# Side-chain swaps in a nanobody against a TonB family protein

The target is a TonB family protein from Morganellaceae, possibly a single domain of it.

Target sequence: MKAEEQESEKSRSSAAPTTSSAKANNVTARTAASYESNSDAIADAKAVWQAEVTGHLNRYKKYPDDAQRRKRTGRPMVKFTVNQLGAVLDSELTRRSGTNSLDREARMVLERSQPLPKPPDVILTHGRITVELPIDFYLSQ

Starting nanobody (VHH): DVQLQESGGGLVQAGGSLRLSCAASGSISSFALVGWWRQAPGKEREFVARILDDGATTLADSVKGRFTISIDSAENTLALQMNRLKPEDTAVYYCFALSDRRYWGQGTQVTVSS

The predicted pose of the binder on its target:
């Protein structure tokens, strides 16, 4: 029962005479695995969506000039609610970076980047999802 | 203290065009971004288009190729040119501006009849 998520490499043996059975078996195996992994599949979908959001925010993030000039870095955390169309309905800074301009940008990037990638329906509750993510500000060496 | 006022909405036949305008009480160039959202009855508010303070524009996939967003600096207005309108474009259109907070206009109705 565990790891079965197994995906294996595959090449399944072509000697199996059940090519259509292999497809049926594959569907049956996914159905059985999905019984144990529905919550895993939802968690995977949430993680994929959060990664898409993080990449999206990184494209719109702007390093504040004063913070860059003063070589300030940090990882403020923002908690925000997104609807099924990717609109940001509410946001809150939940961890300060120690630098006001970085904190302000962490909230501003959520607004500037709307709409966010649409969350898949399976992770929504009443058409919404609330997440908390860091906004990373670091400088290259 | 910022006021946004939309105009230019109305009834139009499918395939037609409308131009929306949004007047701002402050300088439009002072915002981090300006744009348009829309909301049809019974649906969530939907992004349409925006211009960032560096001039970069983004349009929703559903309106790319049909809508154009622009700023008229002389009139201090934000415009949305809507061409090849479809019944699915029927909505209240809201002007939106962002500085340290969100500002919304009152909305203007666009109705596209088939």
């Amino acid at each position: 029962m565990k790891a079965e998520e197994q995906e294996s490499e595959k090449s399944r043996s072509s000697a199996a005479p059940t090519t259509s059975s292999a497809k049926a078996n594959n569907v049956t195996a996914r159905t059985a695995a999905s019984y144990e992994s529905n919550s895993d599949a939802i968690a995977d979908a949430k993680a994929v969506w959060q990664a898409e959001v993080t990449g999206h925010l990184n494209r719109y993030k702007k390093y504040p000039d004063d913070a860059q000039r003063r070589k300030r870095t940090g990882r403020p955390m923002v908690k925000f609610t997104v609807n099924q169309l990717g609109a940001v309905l509410d946001s809150e800074l939940t961890r300060r970076s120690g630098t006001n301009s970085l904190d302000r940008e962490a909230r501003m990037v959520l607004e500037r980047s709307q709409p966010l990638p649409k969350p898949p329906d399976v992770i929504l509750t009443h058409g919404r999802i609330t997440v908390e993510l860091p906004i990373d500000f670091y400088l290259s060496q | 203290d910022v006021q946004l006022q939309e105009s230019g909405g109305g009834l139009v036949q499918a395939g037609g065009s409308l131009r929306l305008s949004c007047a701002a009480s402050g300088s439009i160039s002072s915002f981090a971004l300006v744009g348009w959202w829309r909301q049809a009855p019974g649906k969530e508010r939907e992004f349409v288009a925006r211009i960032l303070d560096d001039g970069a524009t983004t349009l929703a996939d559903s309106v790319k190729g049909r809508f154009t967003i622009s700023i008229d600096s002389a009139e201090n207005t934000l415009a949305l040119q809507m061409n090849r309108l479809k019944p699915e474009d029927t909505a209240v259109y809201y002007c939106f501006a962002l500085s340290d907070r969100r500002y919304w206009g009152q909305g203007t109705q666009v109705t596209v009849s088939s």

The target site includes helical residues Y60, R107, M108 and E111 to S113, strand residues N83, L89 and R128, and loop residues such as K62, A87, V88, Q114 and P115. Numbering runs sequentially along each chain rather than by an antibody scheme.

All structures and binding effects described here are computed, and none is measured experimentally. Each variant makes one swap in the nanobody and is compared with the baseline, the best design so far.

## 1. L33E

L33E, in CDR1, strongly underperforms in silico. The leucine packs against target R112, whereas the glutamate variant has no reliable pose. Although an acid could pair with arginine, this position probably needs nonpolar contact, and target E111 lies close enough to make negative charge unwelcome.

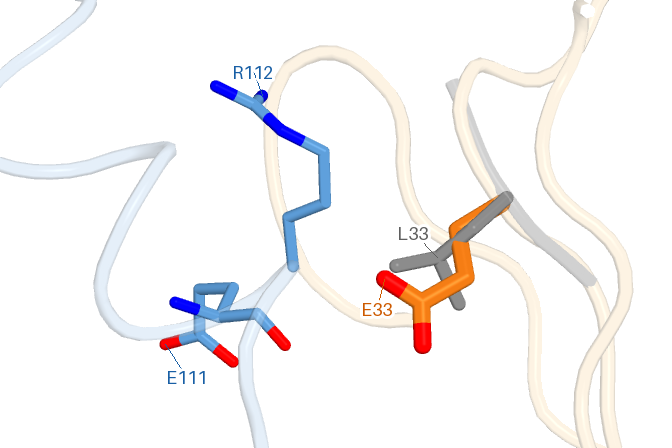
L33E laid onto the earlier pose beside E111 and R112, with the old side chain gray, the new one orange and target residues blue. Dashes in these pictures mark polar contacts in a single prediction; the text follows the consensus of the predictions, so the two can differ.

## 2. D54S

With D54S in CDR2, predicted affinity decreases sharply. The aspartate only grazes target K62, yet the serine variant cannot be placed with confidence. So light a contact does not explain the loss, though longer-range attraction to the lysine may matter.

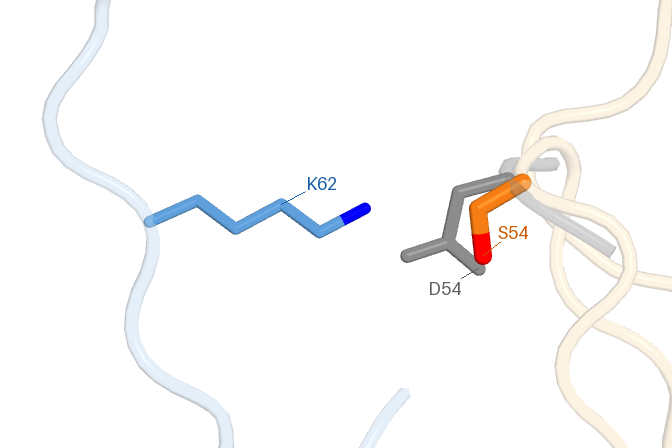
D54S laid onto the earlier pose, with target K62.

## 3. L52D

L52D, also in CDR2, is strongly favored by the calculation. The leucine packs against target R112, while the aspartate forms a salt bridge with target K62, which binder D53 already engages. Negative charge appears to suit this basic patch better than a hydrocarbon side chain. The swap enters the baseline.

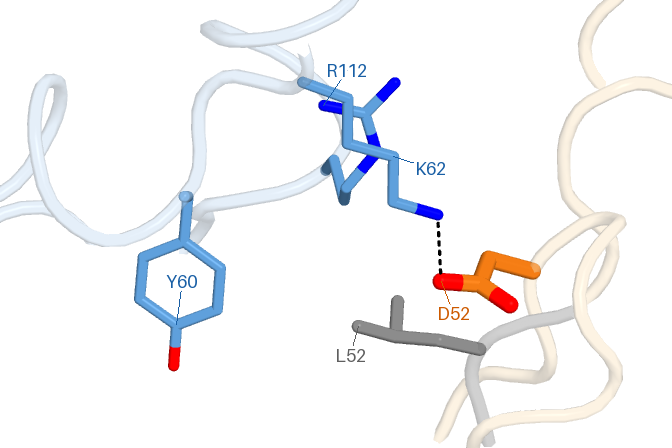
L52D with target Y60, K62 and R112.

## 4. D53F

D53F is expected to reduce affinity greatly. This CDR2 aspartate pairs with target K62, and with phenylalanine no dependable complex emerges. The ring cannot form a salt bridge, and the neighboring acids apparently do not compensate.

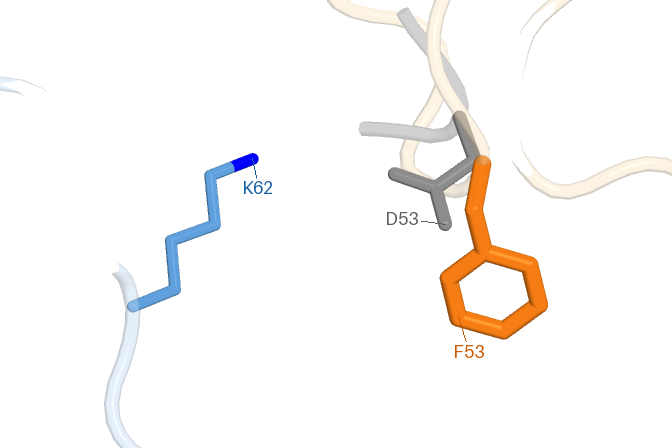
D53F with target K62.

## 5. A32F

A32F, in CDR1, is far inferior by the score. Alanine rests against target M108, while the phenylalanine variant yields no trustworthy pose. Aromatic rings often pack well with methionine, so the likely problem is room for anything this large.

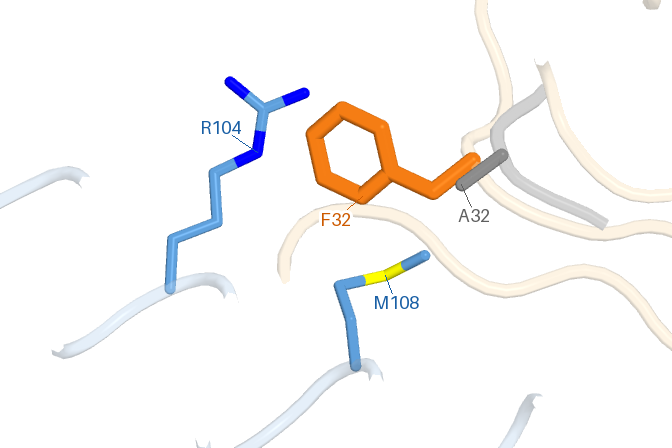
A32F with target R104 and M108.

## 6. R102Y

For R102Y in CDR3, predicted affinity falls steeply. The arginine hydrogen-bonds to the backbone of target V88 and forms a salt bridge with E111. With tyrosine, the binding arrangement is uncertain. Its hydroxyl can donate a hydrogen bond but offers no positive charge to the glutamate.

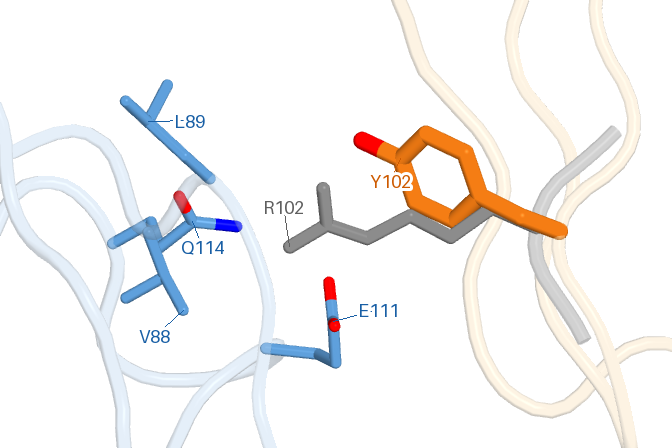
R102Y laid onto the earlier pose, with target V88, L89, E111 and Q114.

## 7. D54A

D54A is heavily disfavored by the calculation. In the current baseline, which carries L52D, D54 forms a salt bridge with target K62. The alanine variant has no convincing pose. Since serine also fares badly here, the carboxylate seems to matter more than small size or polarity alone.

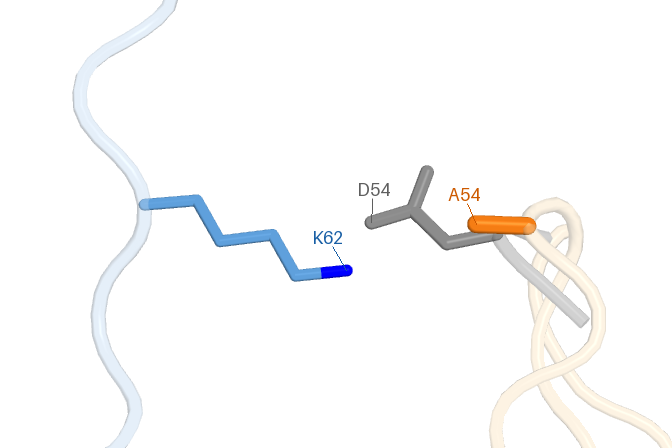
D54A laid onto the earlier pose, with target K62.

## 8. L33G

L33G underperforms in silico by a wide margin. The leucine now packs against both target E111 and R112, and without it the model finds no reliable placement. Glycine removes that packing surface and may also loosen CDR1.

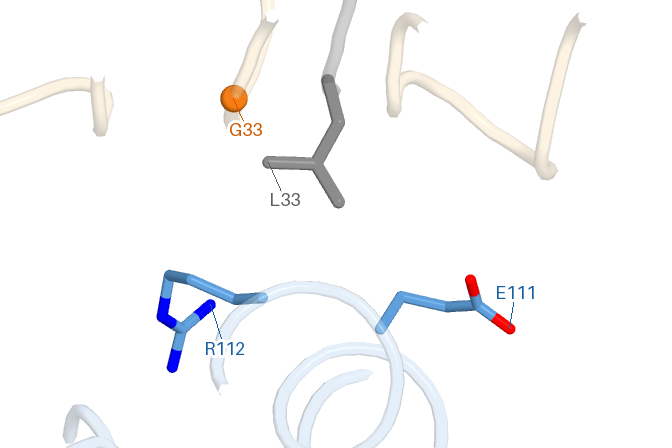
L33G with target E111 and R112.

## 9. L98D

L98D, in CDR3, brings a large decrease in predicted affinity. Leucine lies against target M108 and E111, but the aspartate variant gives no credible complex. A short acid is probably a poor partner for both, offering little nonpolar surface to the methionine and repelling the glutamate.

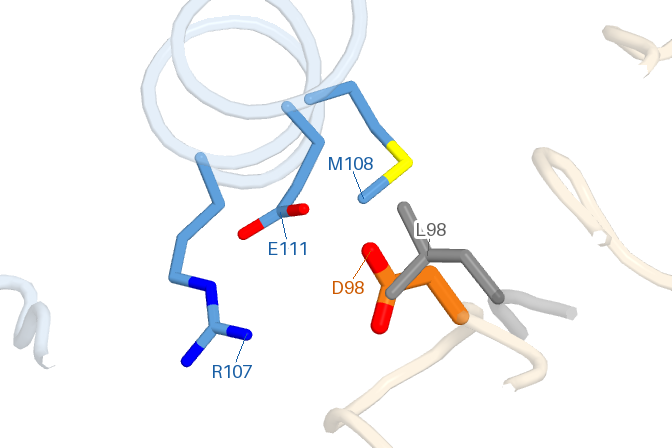
L98D with target R107, M108 and E111.

## 10. F96D

F96D, at the base of CDR3, is much inferior by the score. The phenylalanine only brushes target E111, so lost contact hardly explains why the variant's pose is unreliable. Repulsion from E111 or disturbed packing within the nanobody could be responsible.

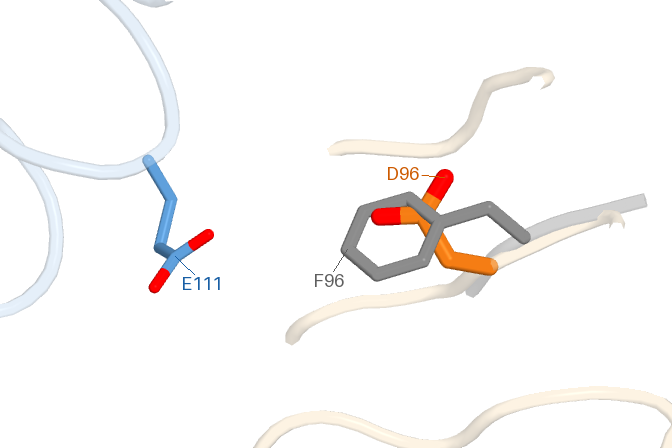
F96D with target E111.

## 11. L33F

L33F is expected to reduce affinity substantially. Leucine's packing on target E111 and R112 gives way to an uncertain pose, even though the side chain stays hydrophobic. Taken with glutamate and glycine, this suggests that the position needs a nonpolar group of about leucine's size and shape.

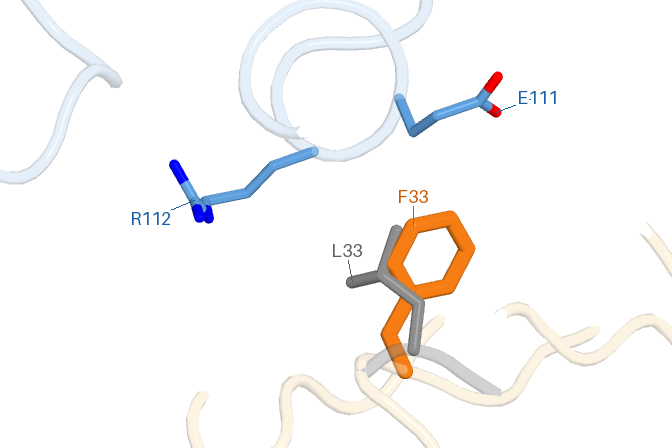
L33F laid onto the earlier pose, with target E111 and R112.

## 12. R50F

R50F, in CDR2, is strongly disfavored by the calculation. The arginine hydrogen-bonds to the backbone of target R112 and Q114 and packs against R112. The phenylalanine variant cannot be confidently positioned, plausibly because its ring has no donors for those backbone groups.

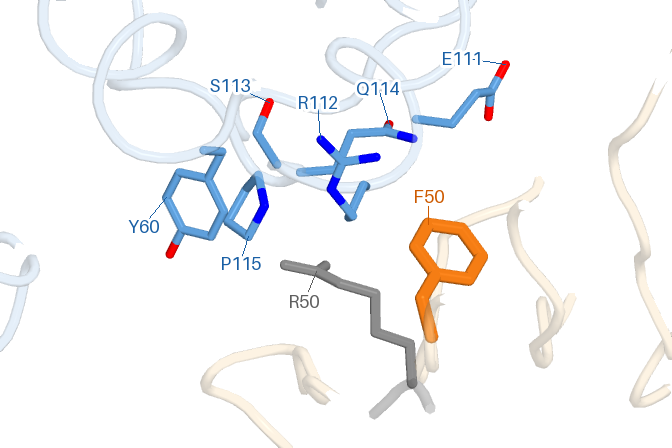
R50F with target Y60 and E111 through P115.

## 13. R102Q

R102Q greatly underperforms in silico. Arginine's links to the target V88 backbone and to E111 are replaced by no dependable pose. Glutamine can donate hydrogen bonds but is shorter and neutral. As with tyrosine, the result suggests a need for arginine's charge and reach.

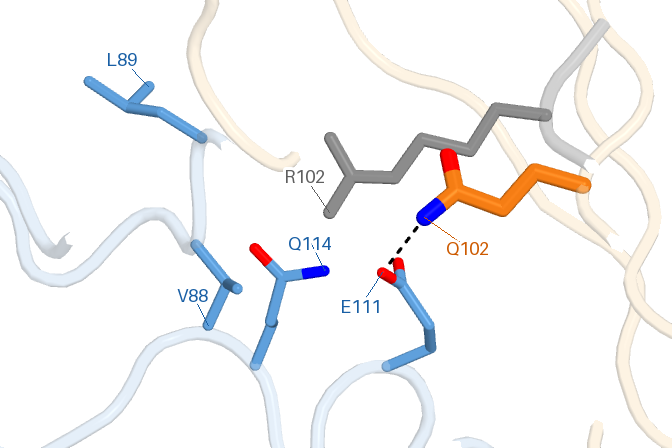
R102Q with target V88, L89, E111 and Q114.

## 14. R50Q

With R50Q, predicted affinity decreases. Glutamine hydrogen-bonds to the backbone of target E111 and R112, giving up arginine's bond to Q114 and its packing on R112. Elsewhere, binder F47 gains packing on Q114, and binder D52 on R112. These additions apparently do not make up for what arginine supplies.

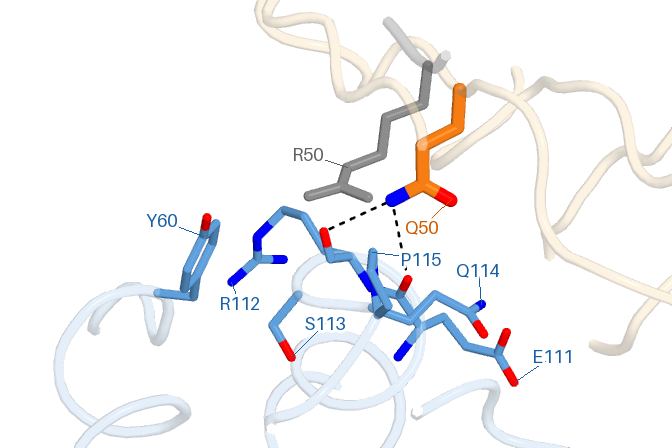
R50Q with target Y60 and E111 through P115.

## 15. R50K

R50K is far inferior by the score. Lysine keeps the backbone hydrogen bond to target R112 but loses the packing there and the bond to Q114. Binder E44 gains a hydrogen bond to N83 and binder E46 packs on L85, while the D52 salt bridge to K62 disappears.

Positive charge alone seems insufficient. All the replacements at this position point to arginine's broad guanidinium group, which can span separate backbone acceptors.

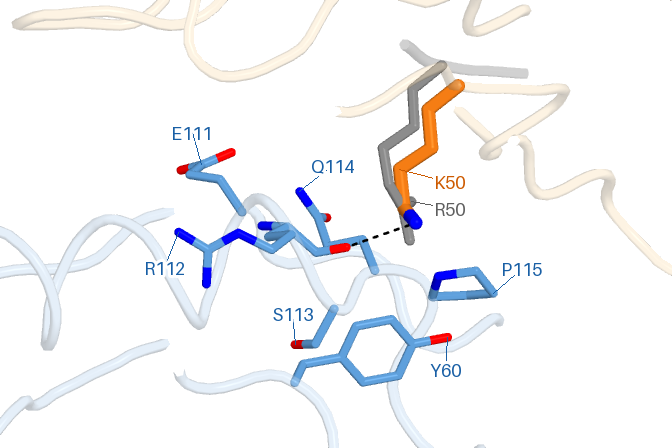
R50K with target Y60 and E111 through P115.

## 16. S99T

S99T, in CDR3, outperforms the baseline in silico. Serine and threonine both make only marginal contact with target M108, so the contacts do not explain the gain. The branched side chain might steady the loop. The swap is carried forward.

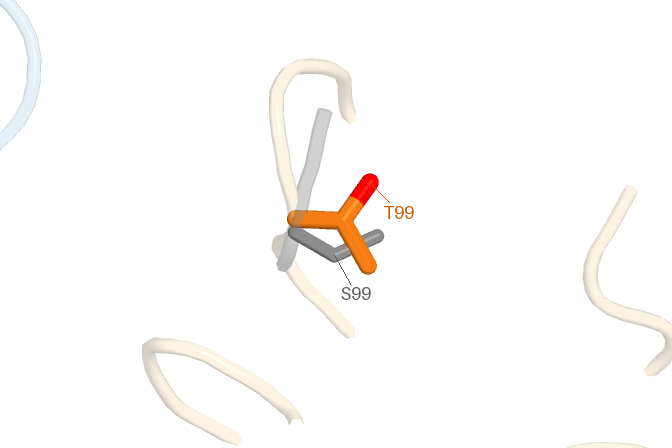
S99T, with no target residue close enough to be drawn.

## 17. L98Y

L98Y is expected to enhance affinity. Tyrosine packs against target M108 and E111 as leucine does, and binder A32 regains packing on M108. The ring probably covers this helix surface more fully, without the charge that aspartate introduces. This swap is also kept.

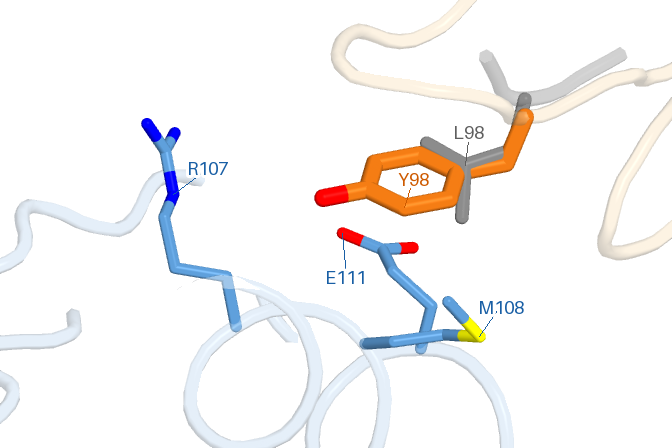
L98Y with target R107, M108 and E111.

## The resulting design

The best design combines L52D, S99T and L98Y. It far outperforms the starting nanobody in silico, and its interface is predicted with confidence.

Final sequence: DVQLQESGGGLVQAGGSLRLSCAASGSISSFALVGWWRQAPGKEREFVARIDDDGATTLADSVKGRFTISIDSAENTLALQMNRLKPEDTAVYYCFAYTDRRYWGQGTQVTVSS

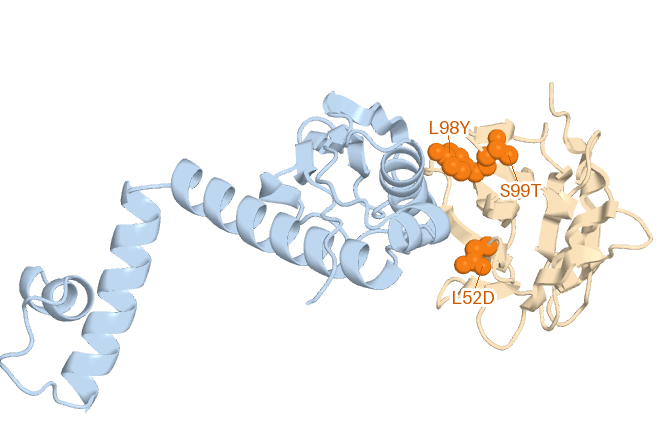
The final complex, with the target pale blue, the binder pale orange and side chains that differ from the start as orange spheres.

## What this target wants from a binder

Around target K62, the predictions favor an acidic cluster of binder D52, D53 and D54, each forming a salt bridge. They also favor arginine at binder position 50, to hydrogen-bond with the R112 and Q114 backbone, and at 102, to link the V88 backbone with E111.

Along the target helix bearing M108, E111 and R112, the preference is for well-fitted, uncharged packing: small alanine at 32, leucine at 33 and aromatic tyrosine at 98. Threonine is favored over serine at 99, for unclear reasons.

Framework residues complete the modelled interface, with W37 against target A87 and Q114, F47 against P115, and E44 paired with R128. No swap tests their importance.

The calculations argue against neutralizing D53 or D54, replacing either arginine, putting a bulky ring at 32 or 33, removing the side chain at 33, or placing acids near target E111 at binder positions 33, 96 or 98.